The target is a lipocalin-like domain-containing protein from Bacteroidota.

Target sequence: MDVQNISGSYVYRSLLNSPYLGEDFYKLKFGEGLMTITQQENGDFTGDFDMGDNYLMTLEGTVYNDGTNTNFKMRAIGVDTTPTKGWIYDYQGIVVPDWPNGIDQILTVVGSVIRVVDHGISKAGVTATFYMVYRG

Starting nanobody, numbered sequentially along the chain: QVQLQESGGGLVQAGGSLRLSCAASGRTFDIQILAWFRQTPGKEREFVAAIDFVGGKNLYADSVKGRLTISRGNAKNTVSLQMNVLKPDDTAVYYCAAIVNYGMDYLLYWGQGTQVTVSS

This is the structural model for those sequences.
């Protein structure tokens, strides 16, 4: 069964999971930037994540079809010459299925991200919800 | 990049009062917490008080409750520490600290410190 090709450039955003409706949207921001994905035929991929201000990470992961969903798994690792040195973040999610009647639908990945290791005063185990929206 | 500048330290007699101030400059829009810590020689920095701008709470160490009051200063991105009924044990270098929530990165900035000396 062929794996969906998700190669391309994406707008990435992630948000803290706050249960308080009145919370300022700006205060929910966890991360944002551009991700570029290069996928092999077997579903394995590499990529880059650029958050601006020289905050760079490299990406490794895979997509695979389990009969119901196209699953997305990814690890982001900081770049040693940048402020992200030593960062590790793990991602799990799905490629959002197309609606049968959808018009001009945009390839999107959604899921959860976790800070794998402490960095500075940022504690391991913090989670957020992310989405990636294809842009080319 | 946040820079912190403390002021208001000095020499005071026991029972006296001082008001410390801390002004933040630079990329201050994302400051979540401004806090005071203090340090005596040979010891680790000790938490004193904080203002959480997001949660709207003031927090105090047990050792200073009722005597020290943290408040927002008159100028934007400024906090003050009103110190009353000072004791010789309050002698320390007082540091302003900022926690900036950059989302995936929480950054901790320190000021250079201001000396408070409480004499008998």
């Amino acid at each position: 069964m062929d794996v969906q090709n998700i190669s391309g450039s994406y707008v990435y955003r992630s948000l803290l999971n706050s249960p308080y409706l009145g919370e300022d949207f700006y205060k929910l921001k966890f991360g944002e930037g551009l991700m570029t994905i290069t996928q092999q035929e077997n579903g394995d991929f590499t990529g880059d994540f650029d958050m601006g201000d020289n905050y760079l990470m490299t990406l490794e992961g895979t997509v695979y079809n389990d009969g119901t969903n196209t699953n997305f798994k990814m690890r982001a690792i900081g770049v040693d010459t940048t402020p992200t040195k030593g960062w590790i973040y793990d991602y799990q999610g799905i490629v959002v299925p197309d609606w049968p009647n959808g018009i001009d639908q945009i390839l999107t990945v959604v899921g959860s991200v976790i800070r794998v290791v402490d960095h500075g005063i940022s504690k391991a185990g913090v989670t957020a919800t992310f989405y990636m929206v294809y842009r080319g | 990049q946040v820079q912190l500048q403390e002021s208001g330290g000095g020499l005071v007699q026991a029972g006296g009062s001082l008001r410390l101030s801390c002004a933040a400059s630079g990329r201050t829009f994302d400051i979540q917490i401004l806090a005071w810590f203090r340090q005596t020689p040979g010891k680790e920095r000790e938490f004193v008080a904080a203002i959480d701008f997001v949660g709207g709470k003031n927090l105090y160490a047990d050792s200073v409750k009722g005597r020290l009051t943290i408040s927002r200063g008159n100028a934007k991105n400024t906090v003050s520490l009103q110190m009353n009924v000072l004791k010789p044990d309050d002698t320390a270098v007082y540091y302003c600290a900022a926690i900036v929530n950059y989302g995936m990165d929480y950054l901790l900035y320190w000021g250079q410190g201001t000396q408070v000396t409480v004499s008998s």

All structures and binding outcomes here are computed, not measured.

## Round 1: Y106H

Problem: Y106, in the binder's CDR3 loop, rests against target I121, and its backbone hydrogen-bonds to target S122. What does Y106H do?

Solution: The swap is computed to be favorable, and this design becomes the parent for further edits. Histidine keeps both contacts and adds a side-chain hydrogen bond to target S122. The pose also shifts: CDR1 gains bonds to target K27 and K29, while binder M104 loses some contacts. The benefit may therefore extend beyond position 106.

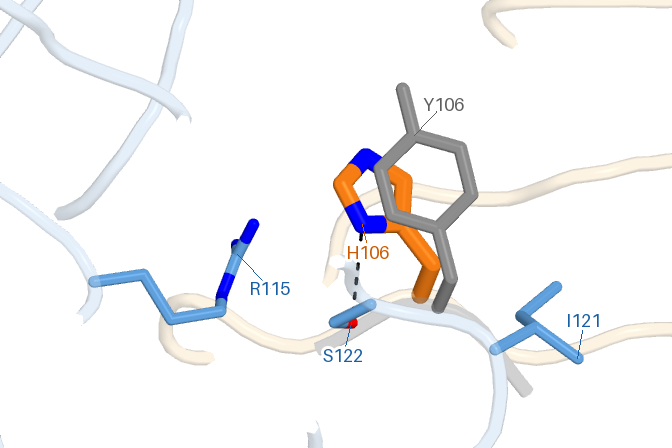
Y106H beside target R115, I121 and S122, with the old side chain gray, the new one orange and target residues blue. Only one of the repeated predictions is pictured each time, with dashes for its possible hydrogen bonds; only those that persist from model to model count as bonds in the text.

## Round 2: G103R

Problem: Binder G103, in CDR3, only grazes target M51, Y55 and W87. How does G103R fare?

Solution: The modelled interaction gets stronger, and the swap is kept. Arginine lies along target M51, G52, D53 and Y55, hydrogen-bonding to the backbone of the first two. A long side chain probably reaches surface that glycine leaves uncovered.

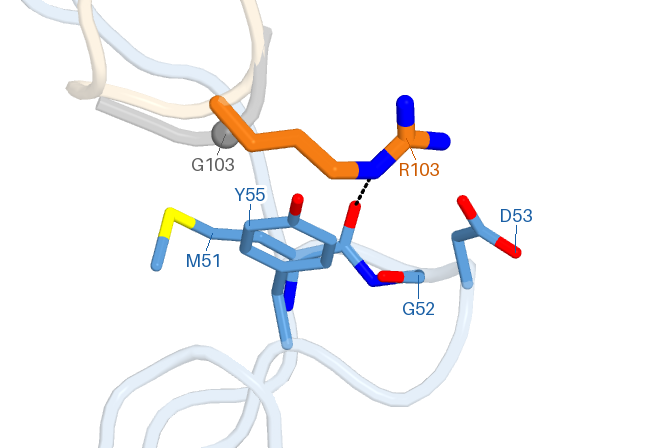
G103R with target M51, G52, D53 and Y55.

## Round 3: R103K + H106L

Problem: Binder R103 covers the patch around target M51, while binder H106 meets target I121 and S122. What follows from R103K + H106L?

Solution: The pair is computed to be favorable and joins the parent. Lysine covers the same patch, keeping the bond to target M51 but not G52. Leucine preserves the contacts of histidine, whose side-chain bond had already gone in round 2. The contacts don't explain the gain, and neither swap can be credited alone.

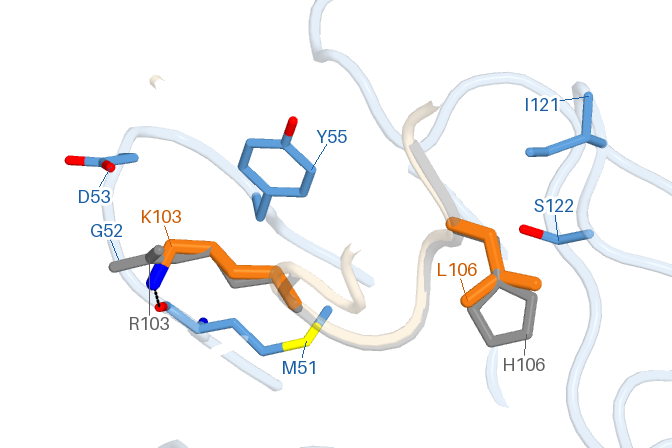
R103K + H106L with target M51, G52, D53, Y55, I121 and S122.

## Round 4: V54E

Problem: In CDR2, binder V54 touches target L16 and K27, and its backbone hydrogen-bonds to target S18. What happens with V54E?

Solution: The modelled interaction gets weaker, so valine stays. Glutamate retains only the contact with target L16. A charged group may suit this spot poorly, and losing the backbone bond probably matters too.

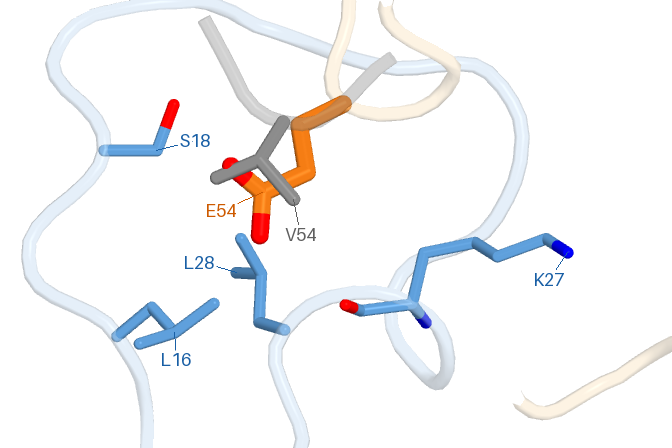
V54E with target L16, S18, K27 and L28.

## Round 5: M104D + L107V

Problem: In CDR3, binder M104 nestles among target F30, G31, F49, M51 and Y89, while binder L107 just brushes target I121. What does M104D + L107V do?

Solution: This pair is computed to be unfavorable and is dropped. Aspartate bonds to the backbone of target G31 and touches W87, but gives up methionine's nonpolar contacts. Valine remains peripheral. Charge in a greasy pocket is the likelier culprit, though the swaps are not tested separately.

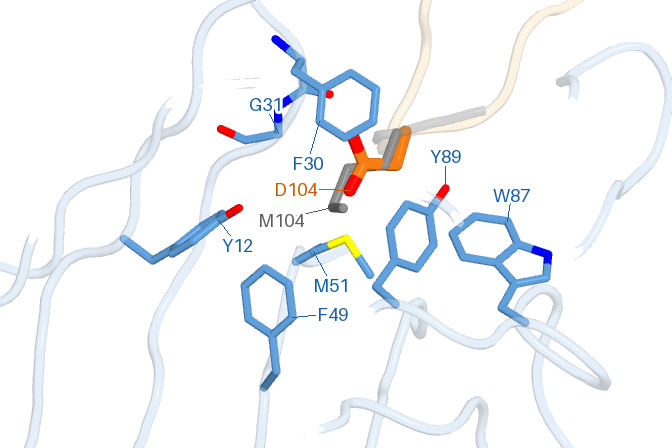
M104D with target F30, G31, F49, M51, W87 and Y89.

## Round 6: F29L

Problem: Binder F29, in CDR1, leans on target Y26. How does F29L compare?

Solution: The modelled interaction is about the same, and the parent stands. Leucine also reaches target Y26, suggesting that this contact does not require an aromatic ring.

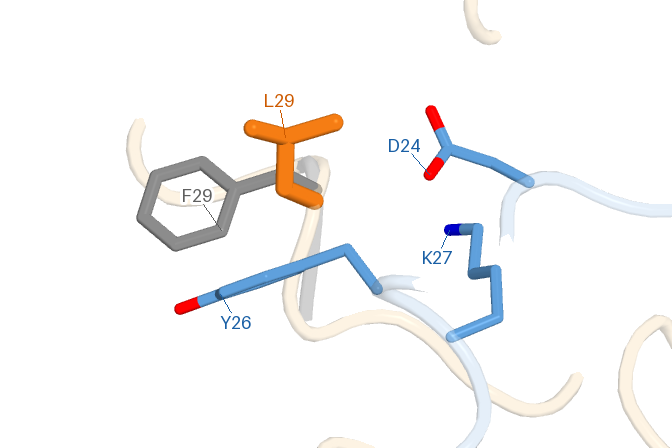
F29L with target D24, Y26 and K27.

## Round 7: Y102N

Problem: Binder Y102, in CDR3, hydrogen-bonds to target D53 and sits against Y55. What comes of Y102N?

Solution: The swap is computed to be roughly neutral and is not kept. Asparagine loses the bond and hardly reaches target Y55. Meanwhile, binder K103 gains a salt bridge to target D53, which may compensate.

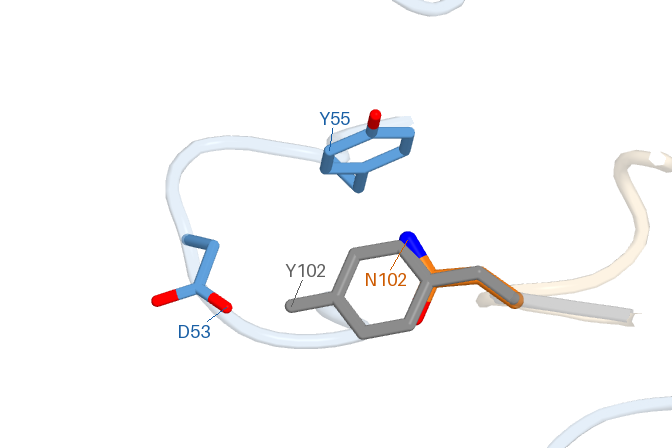
Y102N with target D53 and Y55.

## Round 8: L107Q

Problem: Binder L107 makes only glancing contact with target I121. What is the effect of L107Q?

Solution: Little changes in the modelled interaction, so leucine remains. Glutamine skims target Y55 and I121, probably too lightly for its polarity to matter.

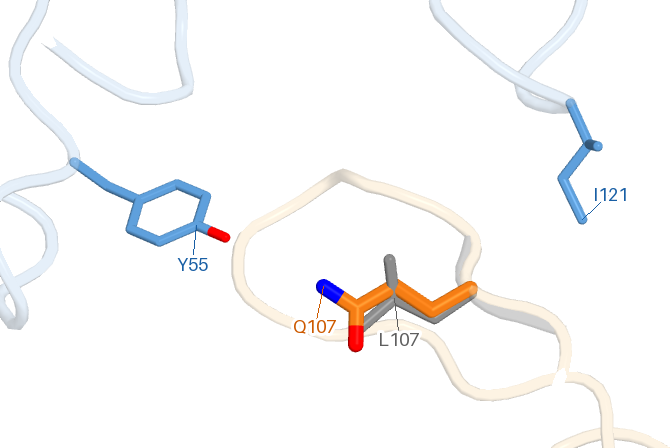
L107Q with target Y55 and I121.

## Round 9: F29D + V54I

Problem: Binder F29 touches target Y26, and binder V54 meets target L16, S18 and K27. How does F29D + V54I fare?

Solution: The modelled interaction holds about level, and the parent is unchanged. Aspartate still touches target Y26. Isoleucine keeps valine's contacts, including the backbone bond to target S18, and adds target L28. Its valine-like branching may help it fit, although opposing effects of the two swaps could also cancel.

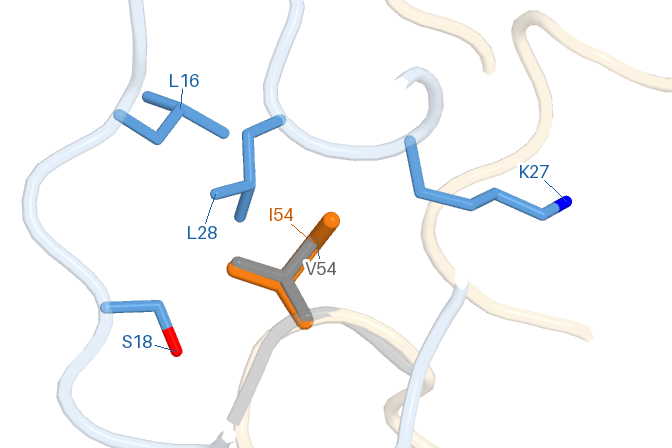
V54I with target L16, S18, K27 and L28.

## Round 10: L107A

Problem: Binder L107 lies just within reach of target I121. What happens with L107A?

Solution: The computed result is essentially a tie, and the swap is left out. Alanine makes similarly faint contact, so leucine's extra carbons appear to contribute little.

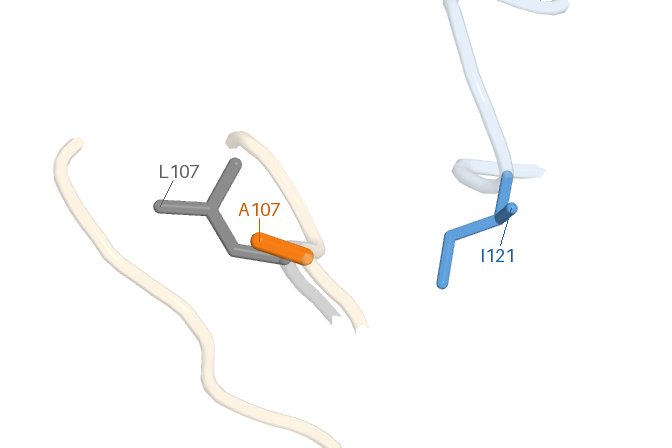
L107A with target I121.

## Round 11: D30Y + V54Y

Problem: Binder D30, in CDR1, grazes target Y26, while binder V54 touches target L16 and K27 and bonds to S18. What does D30Y + V54Y do?

Solution: Together they are computed to be unfavorable, and neither is kept. Binder Y30 only brushes target K29. Binder Y54 spreads over target S18, L21, G22, D24, K27 and L28, but loses the L16 contact and the backbone bond. The ring may be too bulky for valine's seat, though D30Y could share the blame.

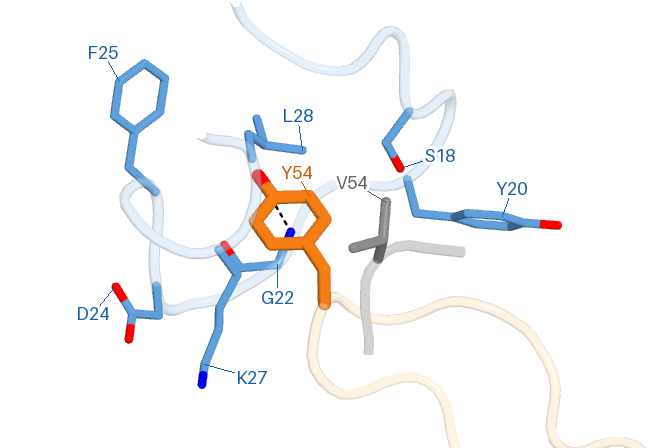
V54Y with target S18, G22, D24, K27 and L28.

## Round 12: G55I

Problem: Binder G55, in CDR2, has marginal contact with target S18 and Y20. How does G55I compare?

Solution: The modelled interaction is much as before, and glycine stays. Isoleucine still only skims those residues, so its added bulk apparently finds little to grip.

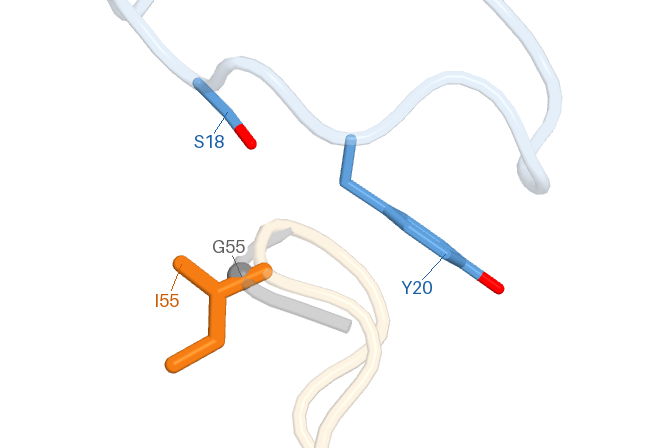
G55I with target S18 and Y20.

## Round 13: M104N

Problem: Binder M104 occupies the pocket lined by target F30, F49, M51 and Y89, with its backbone bonded to target F30, Y89 and R115. What follows from M104N?

Solution: The modelled interaction gets weaker, so methionine is retained. Asparagine keeps those backbone bonds, adds a bond to target G31 and touches F30 and W87. However, its side chain no longer nestles against target F49, M51 or Y89. Taken with round 5, this suggests that the pocket needs nonpolar filling, and that avoiding charge is not enough.

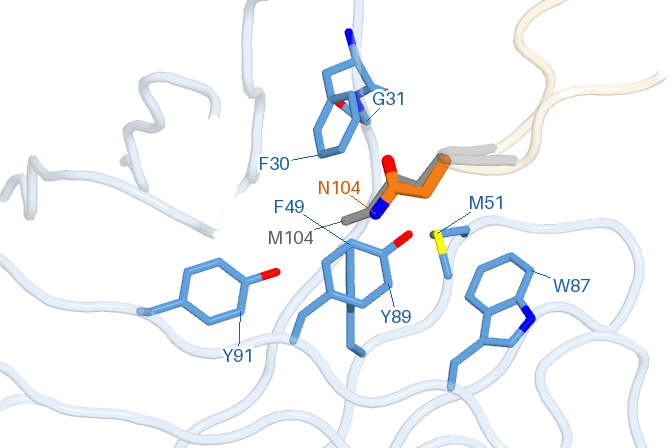
M104N with target F30, G31, F49, M51, W87 and Y89.

## Round 14: K103A + L106P

Problem: Binder K103 bonds to target M51 and lies along G52, D53 and Y55. Binder L106 touches target I121, with a backbone bond to S122. What comes of K103A + L106P?

Solution: The modelled interaction gets far weaker, and the pair is discarded. Alanine still touches target M51 and Y55 but loses the hydrogen bond and the rest of the patch. Proline sits against target I121 and S122 without the backbone bond, plausibly because it has no amide hydrogen to donate. Either loss, or both, could be responsible.

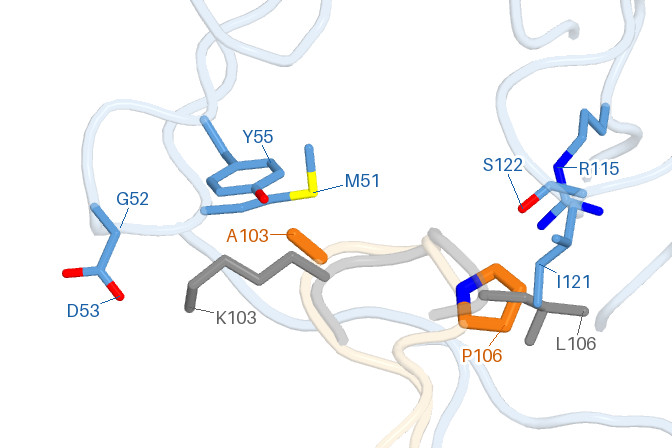
K103A + L106P with target M51, G52, D53, Y55, I121 and S122.

## Round 15: V54F

Problem: Binder V54 rests against target L16 and K27, its backbone bonded to S18. What is the effect of V54F?

Solution: The swap is computed to be unfavorable and is not adopted. Phenylalanine touches target L16, K27 and L28, but the bond to S18 disappears. Every variant here with a weaker predicted interaction lacks that bond, which suggests it matters more than extra contact.

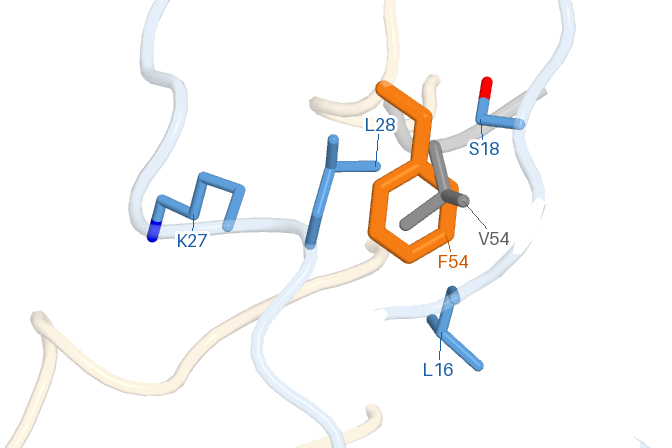
V54F with target L16, S18, K27 and L28.

## What the predictions favor

The best design comes from round 3 and carries G103K + Y106L relative to the start. Its modelled interaction is far stronger than the starting nanobody's, and its interface is predicted with confidence.

Final sequence: QVQLQESGGGLVQAGGSLRLSCAASGRTFDIQILAWFRQTPGKEREFVAAIDFVGGKNLYADSVKGRLTISRGNAKNTVSLQMNVLKPDDTAVYYCAAIVNYKMDLLLYWGQGTQVTVSS

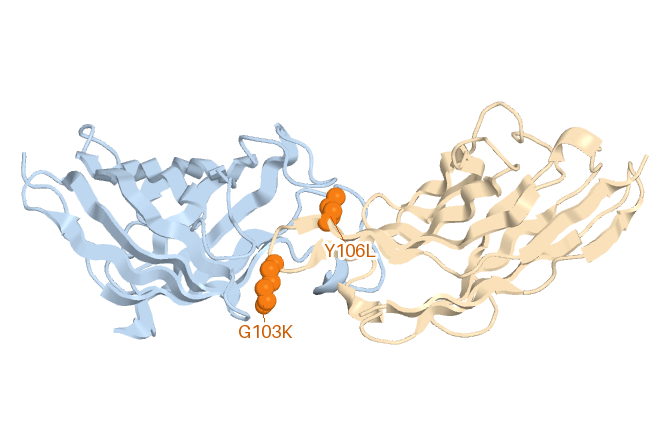
The final complex, with the target pale blue, the binder pale orange and the side chains changed from the start as orange spheres.

The predictions favor an interface centered on the binder's CDR3. Position 104 does best with nonpolar methionine in the pocket around target F30, F49, M51 and Y89. Position 103 favors a long, positively charged side chain that bonds to the backbone of target M51. At 106, leucine serves well against target I121 while preserving the backbone bond to S122. Binder N101 and D105 add hydrogen bonds nearby, though neither is varied.

In CDR2, position 54 favors a compact, branched side chain, valine or possibly isoleucine, that preserves the backbone bond to target S18. Binder positions 29, 55, 102 and 107 appear more tolerant. The predictions argue against short polar residues at 104, glutamate or aromatic rings at 54, and especially alanine at 103 combined with proline at 106.